Student: What part of the target does this antibody cover?

Tutor: The target is an SH3 domain-containing protein from Alcaligenes, and the antibody Fv covers a surface made mostly of loops, along with parts of the neighbouring strands. All the structures and binding effects we discuss are computed predictions, not measurements.

Student: Here is the target sequence: MDYLVTAPHRSEYPAPLILEKGDLLVVGDRYQGPEKWDNWIYCSTSTHAGGWVPEQIIEHLPETHTGRAMEDYSAMEMNVDKGDLVQGDRLLNGWCWCLRAQDGAQGWVPISHLSPLPSTP

And here is the starting design: VH: QVQLVQSGAEVKKPGASVKVSCKASGYTFILNAMNWMRQAPGQGLEWMGWIKVLFLVITYADKFQGRVTFTLDTSISTAYMELSRLRSDDTAVYYCARLLYSNPGFDSYWGQGTLVTVSS VL: DVVMTQSPLSLPVTLGQPASISCRSSQSLLNSFGITRLHWYLQKPGQSPQLLIYLVSYRYSGVPDRFSGSGSGTDFTLKISRVEAEDVGVYYCMQDSRKGITFGQGTKLEIK

The two are predicted to dock like this:
């Protein structure tokens, strides 16, 4: 699905949490804010201090506060400007994983900053 | 502040074993991995493997598989590396290291090194 | 396995002159999310290795801006714009792929 960016988004974190399927997680707190992003869970690994992970990809393990990544994942957020054109791949919990074909950039963008474009003929 | 303090230098004969300790402070020991590296005299750095403390997940580099054992004593925040069936080419400085990505970066903290000399 | 190859292995340099160190990996270090896990360390004489550059081009805290990193895919470069006496030591590139960690062979920088 193609989108027009309607508001800028910026991330200043060059080392996002990256997971491979099967990676073990320390499962932390659920996001608490005014947005409808409460299915984002703060997780850490033995090699990364933490990042936001969609609940949908977390297999909760029997031990308290532990989990496993069910698929490969990146917490990268894409820097976008108003007027950018991006292709959305996956929408989770109020965010969309986007690709900007112009420069190959990828990452999560809040859906509130995106407007769907009409299908091309 | 993060500190990794290693045990002192050792002299061993071929065929013996050595156990190097690494005492950690200044961070939550059980939440991070401990890496082990070595460096033979005049040579480069070699990764020996890691132990992920909370989950007790251990990876040994292929070269050391079968001779190296990583263990822990979490009550004193200490990691151990034991290398068995020592050969003269195991003479090296052995390092523990905490390598951690974060949002904004990457942190790298190394122990002071432990010289292990293997000679007849 | 990922093999890291540095050149040169020995780098004599005149104080105040630039220096450049190459690091090549046997396979691309770019993952499917656009992240390249390539780092540079300096080991000064008698010391443990210290981080200089992480993720190709980011300077670690306290590292002077005369150090810079660049590259992509399989080819990476560390540059020192003006070598100072405290820069003497061995420089290593390092990758931390899914299969563990490997270092380059090291580049020994010395003052002529």
């Amino acid at each position: 699905m193609d989108y027009l960016v309607t508001a800028p988004h910026r991330s200043e974190y060059p080392a996002p949490l990256i997971l491979e399927k099967g990676d073990l997680l320390v499962v932390g707190d659920r996001y608490q804010g005014p947005e409808k992003w409460d299915n984002w869970i703060y997780c850490s690994t033995s090699t990364h201090a933490g990042g936001w992970v969609p609940e949908q990809i977390i297999e909760h393990l029997p031990e308290t506060h532990t989990g496993r990544a069910m698929e490969d994942y990146s917490a990268m957020e894409m820097n976008v400007d108003k007027g950018d054109l991006v292709q959305g791949d996956r929408l989770l919990n109020g965010w969309c994983w986007c690709l900007r074909a112009q420069d190959g950039a990828q990452g999560w963008v809040p859906i509130s900053h995106l407007s769907p474009l009409p299908s091309t003929p | 502040q993060v500190q990794l303090v290693q045990s002192g230098a050792e002299v061993k004969k071929p065929g013996a074993s050595v156990k190097v300790s690494c005492k950690a402070s200044g961070y939550t020991f059980i939440l991070n991995a401990m890496n082990w590296m070595r460096q033979a005299p005049g040579q480069g750095l070699e990764w020996m493997g890691w132990i992920k403390v909370l989950f007790l997940v251990i990876t040994y580099a292929d070269k050391f598989q079968g001779r190296v054992t990583f263990t822990l004593d979490t009550s004193i925040s200490t990691a151990y590396m034991e290398l068995s069936r020592l050969r003269s080419d195991d003479t090296a400085v052995y390092y523990c290291a905490r390598l951690l990505y974060s949002n904004p970066g990457f942190d790298s903290y190394w122990g002071q090194g432990t010289l292990v000399t293997v000679s007849s | 396995d990922v093999v890291m190859t540095q050149s040169p292995l020995s780098l004599p340099v005149t104080l105040g002159q630039p220096a450049s160190i190459s690091c090549r990996s046997s396979q691309s270090l770019l993952n499917s999310f656009g992240i390249t896990r390539l780092h540079w360390y300096l080991q000064k004489p008698g010391q443990s290795p210290q981080l200089l550059i992480y993720l190709v081009s980011y300077r670690y805290s306290g590292v002077p801006d005369r150090f810079s990193g660049s590259g992509s895919g399989t080819d990476f470069t560390l540059k020192i714009s003006r070598v100072e006496a405290e820069d003497v030591g061995v420089y290593y590139c390092m990758q931390d792929s899914r299969k563990g960690i490997t270092f380059g062979q090291g580049t020994k920088l010395e003052i002529k």

How do they meet?

Tutor: Numbering runs sequentially along each chain, with no antibody scheme, and binder residues carry a VH or VL label. The backbone of VH A33 hydrogen-bonds to that of target S46, and VH Y101 does likewise with target T47 and A49. VH F55 rests against target L24 and T66, VL F33 lies on a patch around target Y73, and VL R98 forms a salt bridge with target E20. We compare each step with the best design so far, called the reference.

Student: Assuming the VH V57M variant were built, would it beat the starting design at binding the target?

Tutor: Probably not; they are predicted to be even. The valine, in CDR-H2, only grazes target L24, while the longer methionine settles against it. That extra hydrophobic contact brings no clear benefit, so the starting design remains the reference.

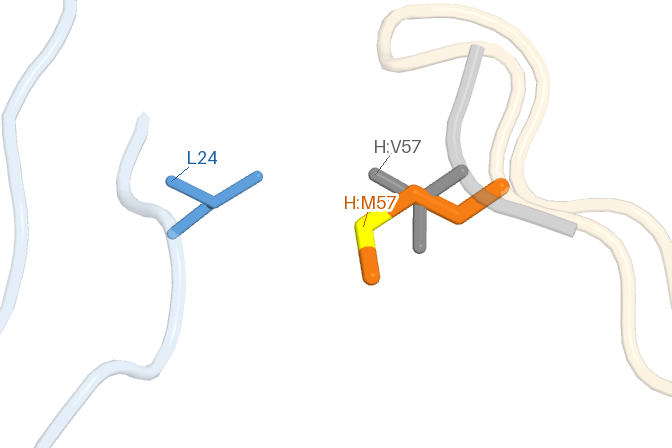
VH V57M beside target L24, with the old side chain in gray, the new one in orange and the target in blue. Only one of the repeated predictions is pictured each time, with dashes for its possible hydrogen bonds; some don't hold up in repeat predictions, and the text doesn't count them.

Student: Is binding enhanced by VL F33T+R37V?

Tutor: No, predicted binding is essentially unaltered. In CDR-L1, the phenylalanine covers target D72, Y73, S74 and W97, whereas the smaller threonine meets I18 and S74. VL R37 brushes target I18, and the valine has no lasting contact. Either mutation might mask an effect of the other, and neither is kept.

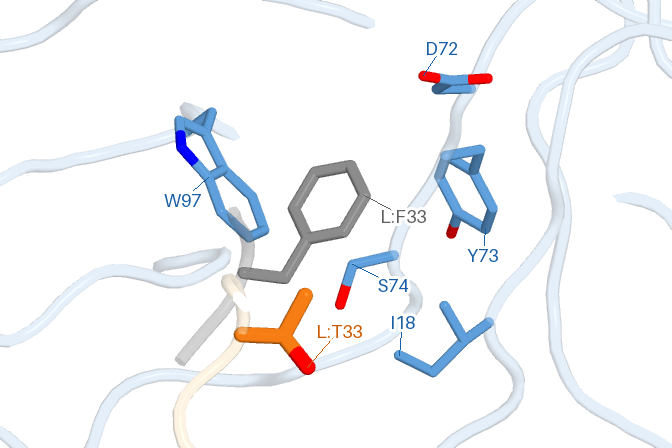
VL F33T with target I18, D72, Y73, S74 and W97.

Student: Is VH S102G + VL N31D tolerated without loss of affinity?

Tutor: No, a great deal of predicted affinity is lost. VH S102, in CDR-H3, lightly touches target A15, H48 and A49, and VL N31, in CDR-L1, just reaches target I18. The variant cannot be placed reliably on the target, so its contacts are unknown. Glycine may loosen the loop, or aspartate may be unwelcome on an acidic target, but the two effects cannot be separated. The reference stands.

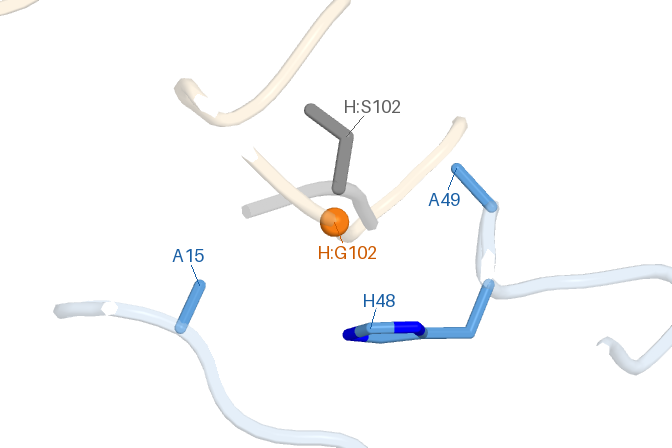
VH S102G with target A15, H48 and A49.

Student: How does VL S32K stack up against the reference on binding?

Tutor: It is predicted to come out ahead. The serine, in CDR-L1, makes only glancing contact with target Q106. Lysine is long enough to lie against target D72 and form a salt bridge with it, and this pairing of opposite charges probably explains the gain. The variant becomes the reference.

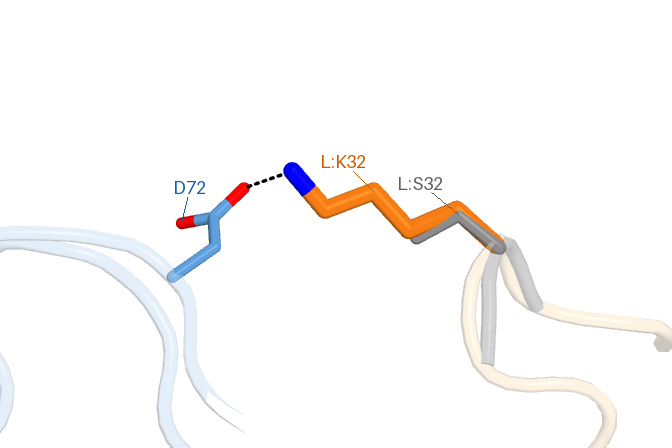
VL S32K with target D72.

Student: If VH N32T were built, would it outdo this new reference?

Tutor: Probably not; their computed binding is about equal. Asparagine and threonine both skim target S46 from CDR-H1, so one small polar residue seems to serve much like the other. VH A33 loses its close fit against target S46, and VL F33 its contact with target W97, at no evident cost. The mutation is not carried forward.

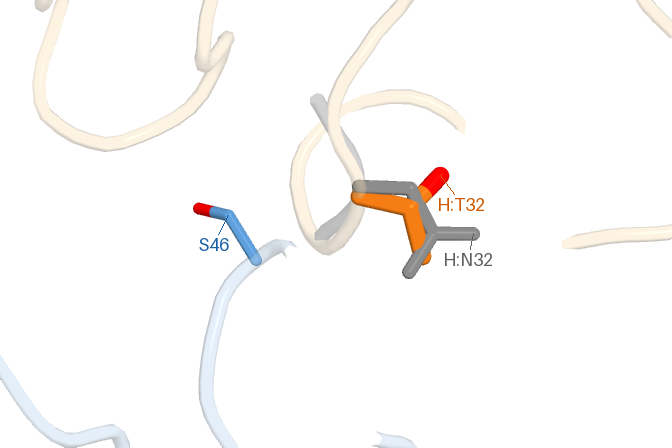
VH N32T with target S46.

Student: Does VH G105V enhance binding?

Tutor: No, predicted binding is greatly diminished. This CDR-H3 glycine sits just within reach of target A15, and with valine there is no trustworthy bound arrangement. A branched side chain may not fit here, or the loop may need a backbone shape that glycine adopts more easily. Glycine stays.

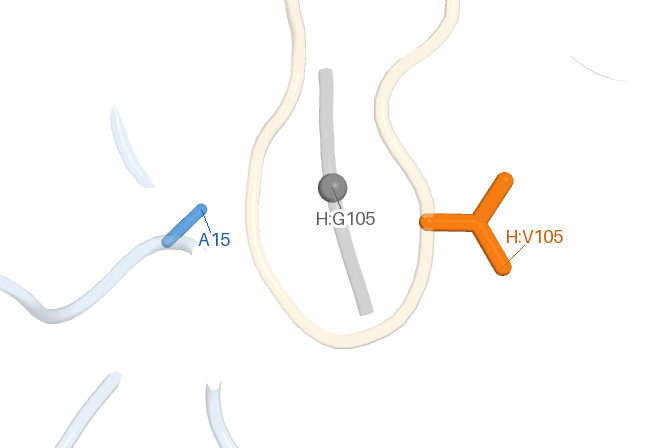
VH G105V laid onto the earlier design's pose, with target A15.

Student: Can VH F55L be made without losing affinity?

Tutor: No, affinity is expected to drop. In the reference, this CDR-H2 ring spans target L24, L25 and T66, all in strands. Leucine holds on to L24 alone. It is still hydrophobic, so the patch appears to reward the breadth of the ring, and phenylalanine is retained.

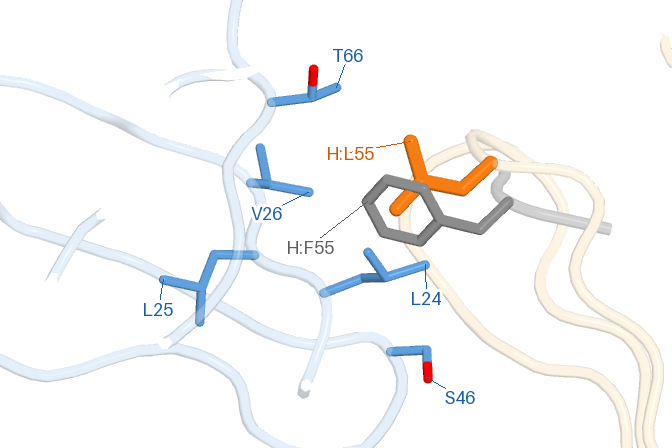
VH F55L with target L24, L25, V26, S46 and T66.

Student: Where does VL F33H stand against the reference?

Tutor: Far behind it in predicted binding, so it is dropped. Phenylalanine here contacts target I18, D72, Y73, S74 and W97, while the histidine variant finds no dependable placement. A more polar ring may suit this partly hydrophobic patch poorly. Yet polar threonine is tolerated alongside VL R37V in the starting design, so polarity alone cannot be the explanation.

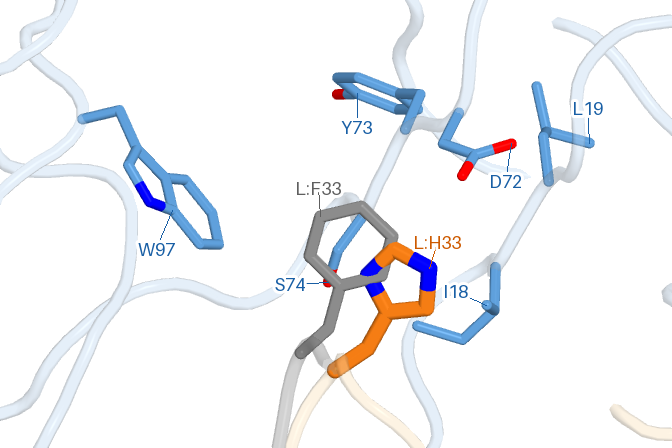
VL F33H with target I18, L19, D72, Y73, S74 and W97.

Student: Would a VH N103S variant beat the reference at binding?

Tutor: Probably not; the predictions put them level. The CDR-H3 asparagine leans on target Y13 and hydrogen-bonds to the backbone of target G50. Serine preserves both interactions, which may be why it substitutes so easily. It adds a backbone hydrogen bond with target A15, while VH A33 fits less closely against target S46. The reference keeps asparagine.

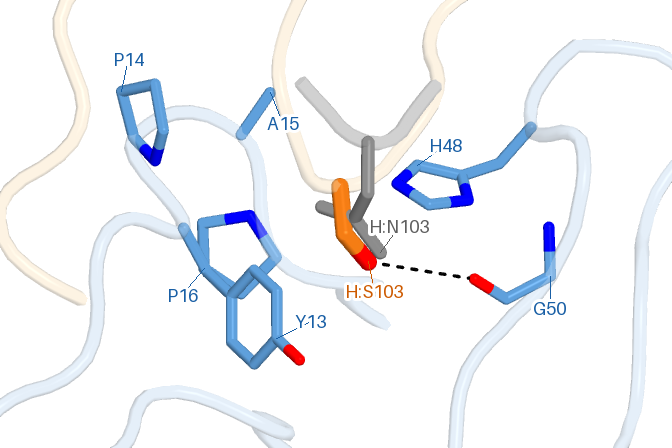
VH N103S with target Y13, P14, A15, P16, H48 and G50.

Student: Is binding enhanced by VH N103L, at the same position?

Tutor: No, it is predicted to fall sharply, and no convincing complex emerges. Leucine is close to asparagine in size, but its side chain cannot form hydrogen bonds. Taken with the serine result, this suggests that the space by target Y13 and G50 favors a compact polar residue. Asparagine stays again.

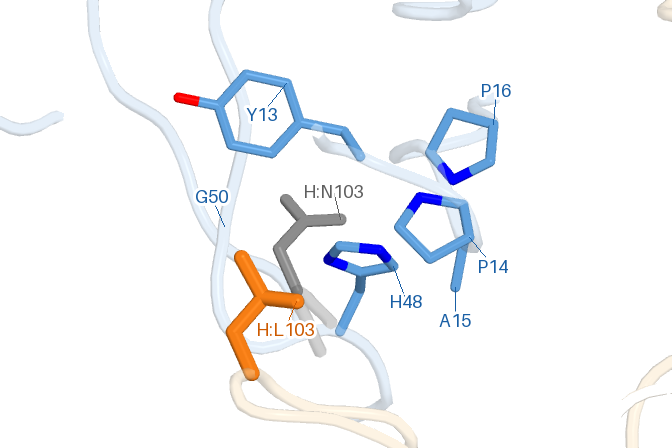
VH N103L laid onto the earlier design's pose, with target Y13, P14, A15, P16, H48 and G50.

Student: Is VH L54G tolerated with affinity intact?

Tutor: No, modelled affinity declines. The CDR-H2 leucine only brushes target V26, but glycine has no stable contact at all, and neighbouring VH F55 loses touch with target T66. The leucine may help hold that ring in position, or glycine may make the loop too flexible. The reference is unchanged.

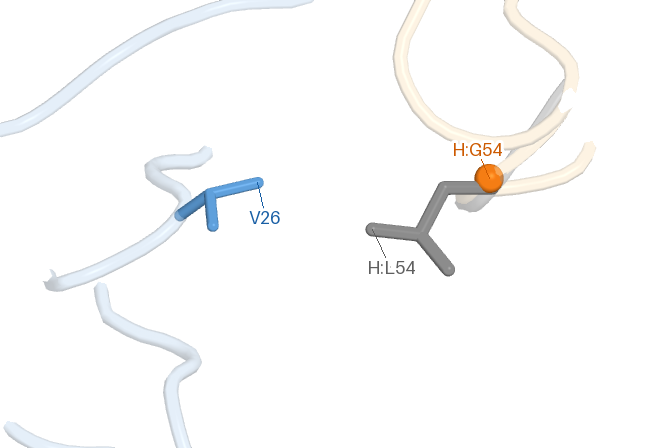
VH L54G with target V26.

Student: How does VH L31R+N32F compare on binding?

Tutor: It is ahead of the reference in the predictions. In CDR-H1, the leucine skims target V26, T45 and S46, and the asparagine scarcely reaches S46. Now arginine lies against V26, and phenylalanine against S46 and A49. The larger side chains seem to fill a loose part of the interface, though this step alone cannot divide the credit. Both enter the reference.

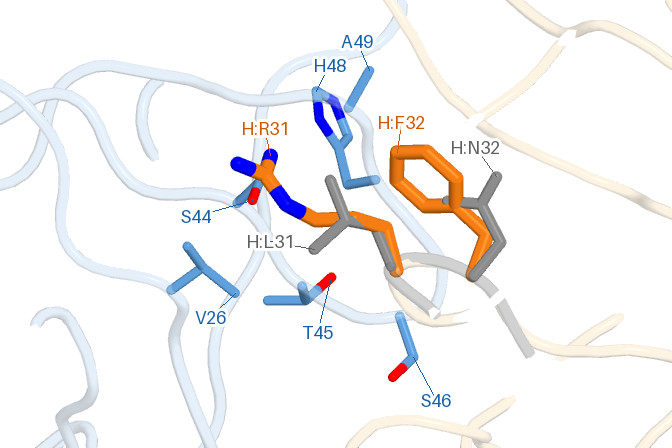
VH L31R+N32F with target V26, S44, T45, S46, H48 and A49.

Student: Suppose VH V53I were added. Would it beat that design?

Tutor: Most likely, yes; predicted binding improves. Neither valine nor isoleucine at this CDR-H2 position makes a persistent contact with the target, and VH A33 loses its close fit against target S46, so the contacts do not explain the gain. The isoleucine is carried forward.

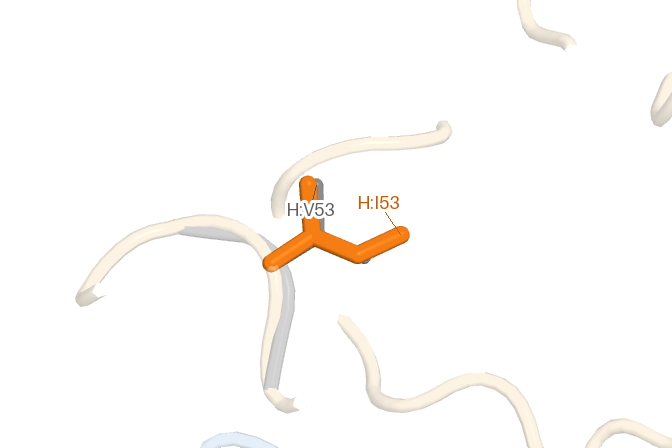
VH V53I, with no target residue close enough to be drawn.

Student: Does VH F32N + VL D96N enhance binding?

Tutor: No, computed binding is much diminished. Restoring asparagine trades the ring's fit against target S46 and A49 for a faint touch on S46, and VH R31 loses a hydrogen bond to target S44. VL position 96, in CDR-L3, has no regular contact with the target as either residue. Neither mutation is kept.

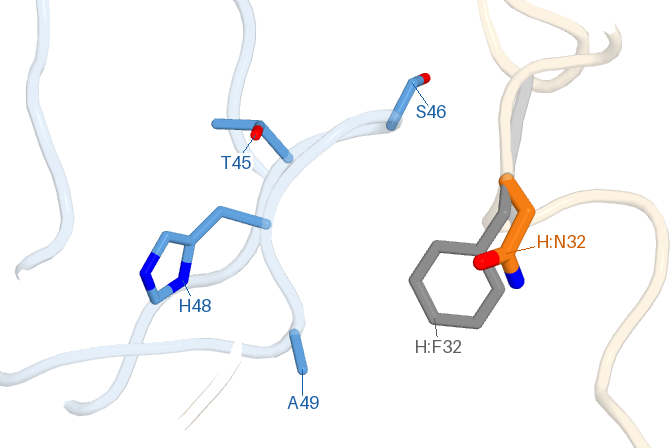
VH F32N with target T45, S46, H48 and A49.

Student: Is VH F32N alone tolerated without loss of affinity?

Tutor: No, predicted affinity is still lost, though less severely. Again the contact with target A49 goes and that with S46 fades. Since VH R31 remains, this isolates a contribution from the phenylalanine, which stays. It also suggests that VL D96N adds to the damage in the previous step, perhaps by disturbing the antibody's own structure.

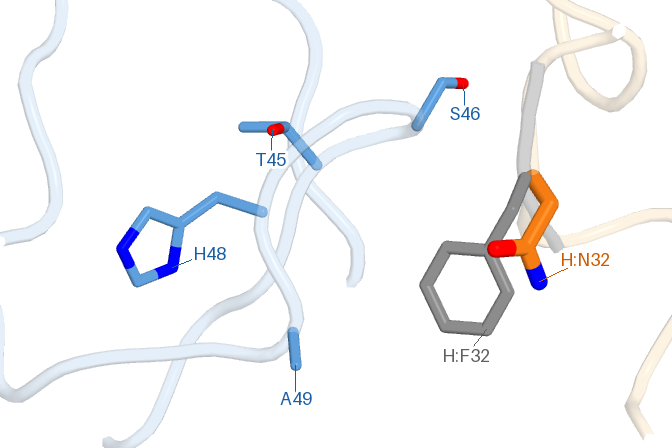
VH F32N as a single mutation, with target T45, S46, H48 and A49.

Student: How does VH P104K stack up against the reference?

Tutor: It is predicted to bind better, and becomes the reference. Proline and lysine both merely graze target P14 from CDR-H3, and no salt bridge appears. Next door, however, VH N103 gains a backbone hydrogen bond with target A15, while VL I35 shifts from target P16 to I18. Replacing the rigid proline may let the loop settle differently. The same bond appears with VH N103S without a gain, so it is unlikely to be the whole reason.

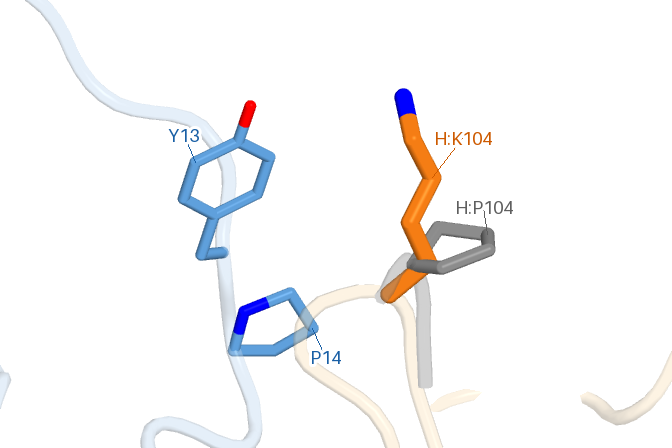
VH P104K with target Y13 and P14.

Student: Which design is best overall?

Tutor: The one carrying VH L31R+N32F+V53I+P104K and VL S32K, which is predicted to bind far better than the starting design. Its sequence is: VH: QVQLVQSGAEVKKPGASVKVSCKASGYTFIRFAMNWMRQAPGQGLEWMGWIKILFLVITYADKFQGRVTFTLDTSISTAYMELSRLRSDDTAVYYCARLLYSNKGFDSYWGQGTLVTVSS VL: DVVMTQSPLSLPVTLGQPASISCRSSQSLLNKFGITRLHWYLQKPGQSPQLLIYLVSYRYSGVPDRFSGSGSGTDFTLKISRVEAEDVGVYYCMQDSRKGITFGQGTKLEIK

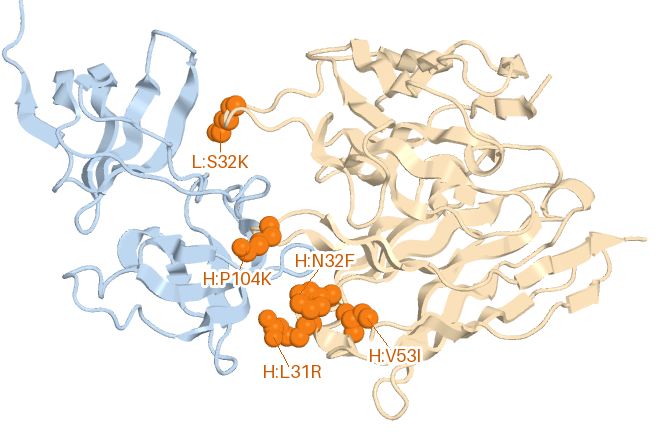
The whole final complex, with the target in pale blue, the binder in pale orange and the side chains that differ from the start as orange spheres.

Student: So what does this target want from a binder?

Tutor: The predictions favor backbone pairing with the target loop at S46, T47 and A49, supplied by VH A33 and Y101, with aromatic rings around it. VH F32 covers target S46 and A49, VH F55 spans target L24, L25 and T66, and VL F33 lies on the patch that includes target I18, Y73 and W97. Positive side chains suit the acidic spots, with VL K32 at target D72 and VL R98 at target E20 and D23. VH R31 offers a hydrogen bond to target S44, and VH position 103 does best with a small polar residue beside target Y13.

They also favor VH I53 and K104, despite little or no direct contact. They argue against shrinking VH F32, L54 or F55, and against leucine at VH 103, valine at VH 105, histidine at VL 33 and the pair VH S102G + VL N31D. VL D96 is probably best left alone too, since a residue can matter without touching the target.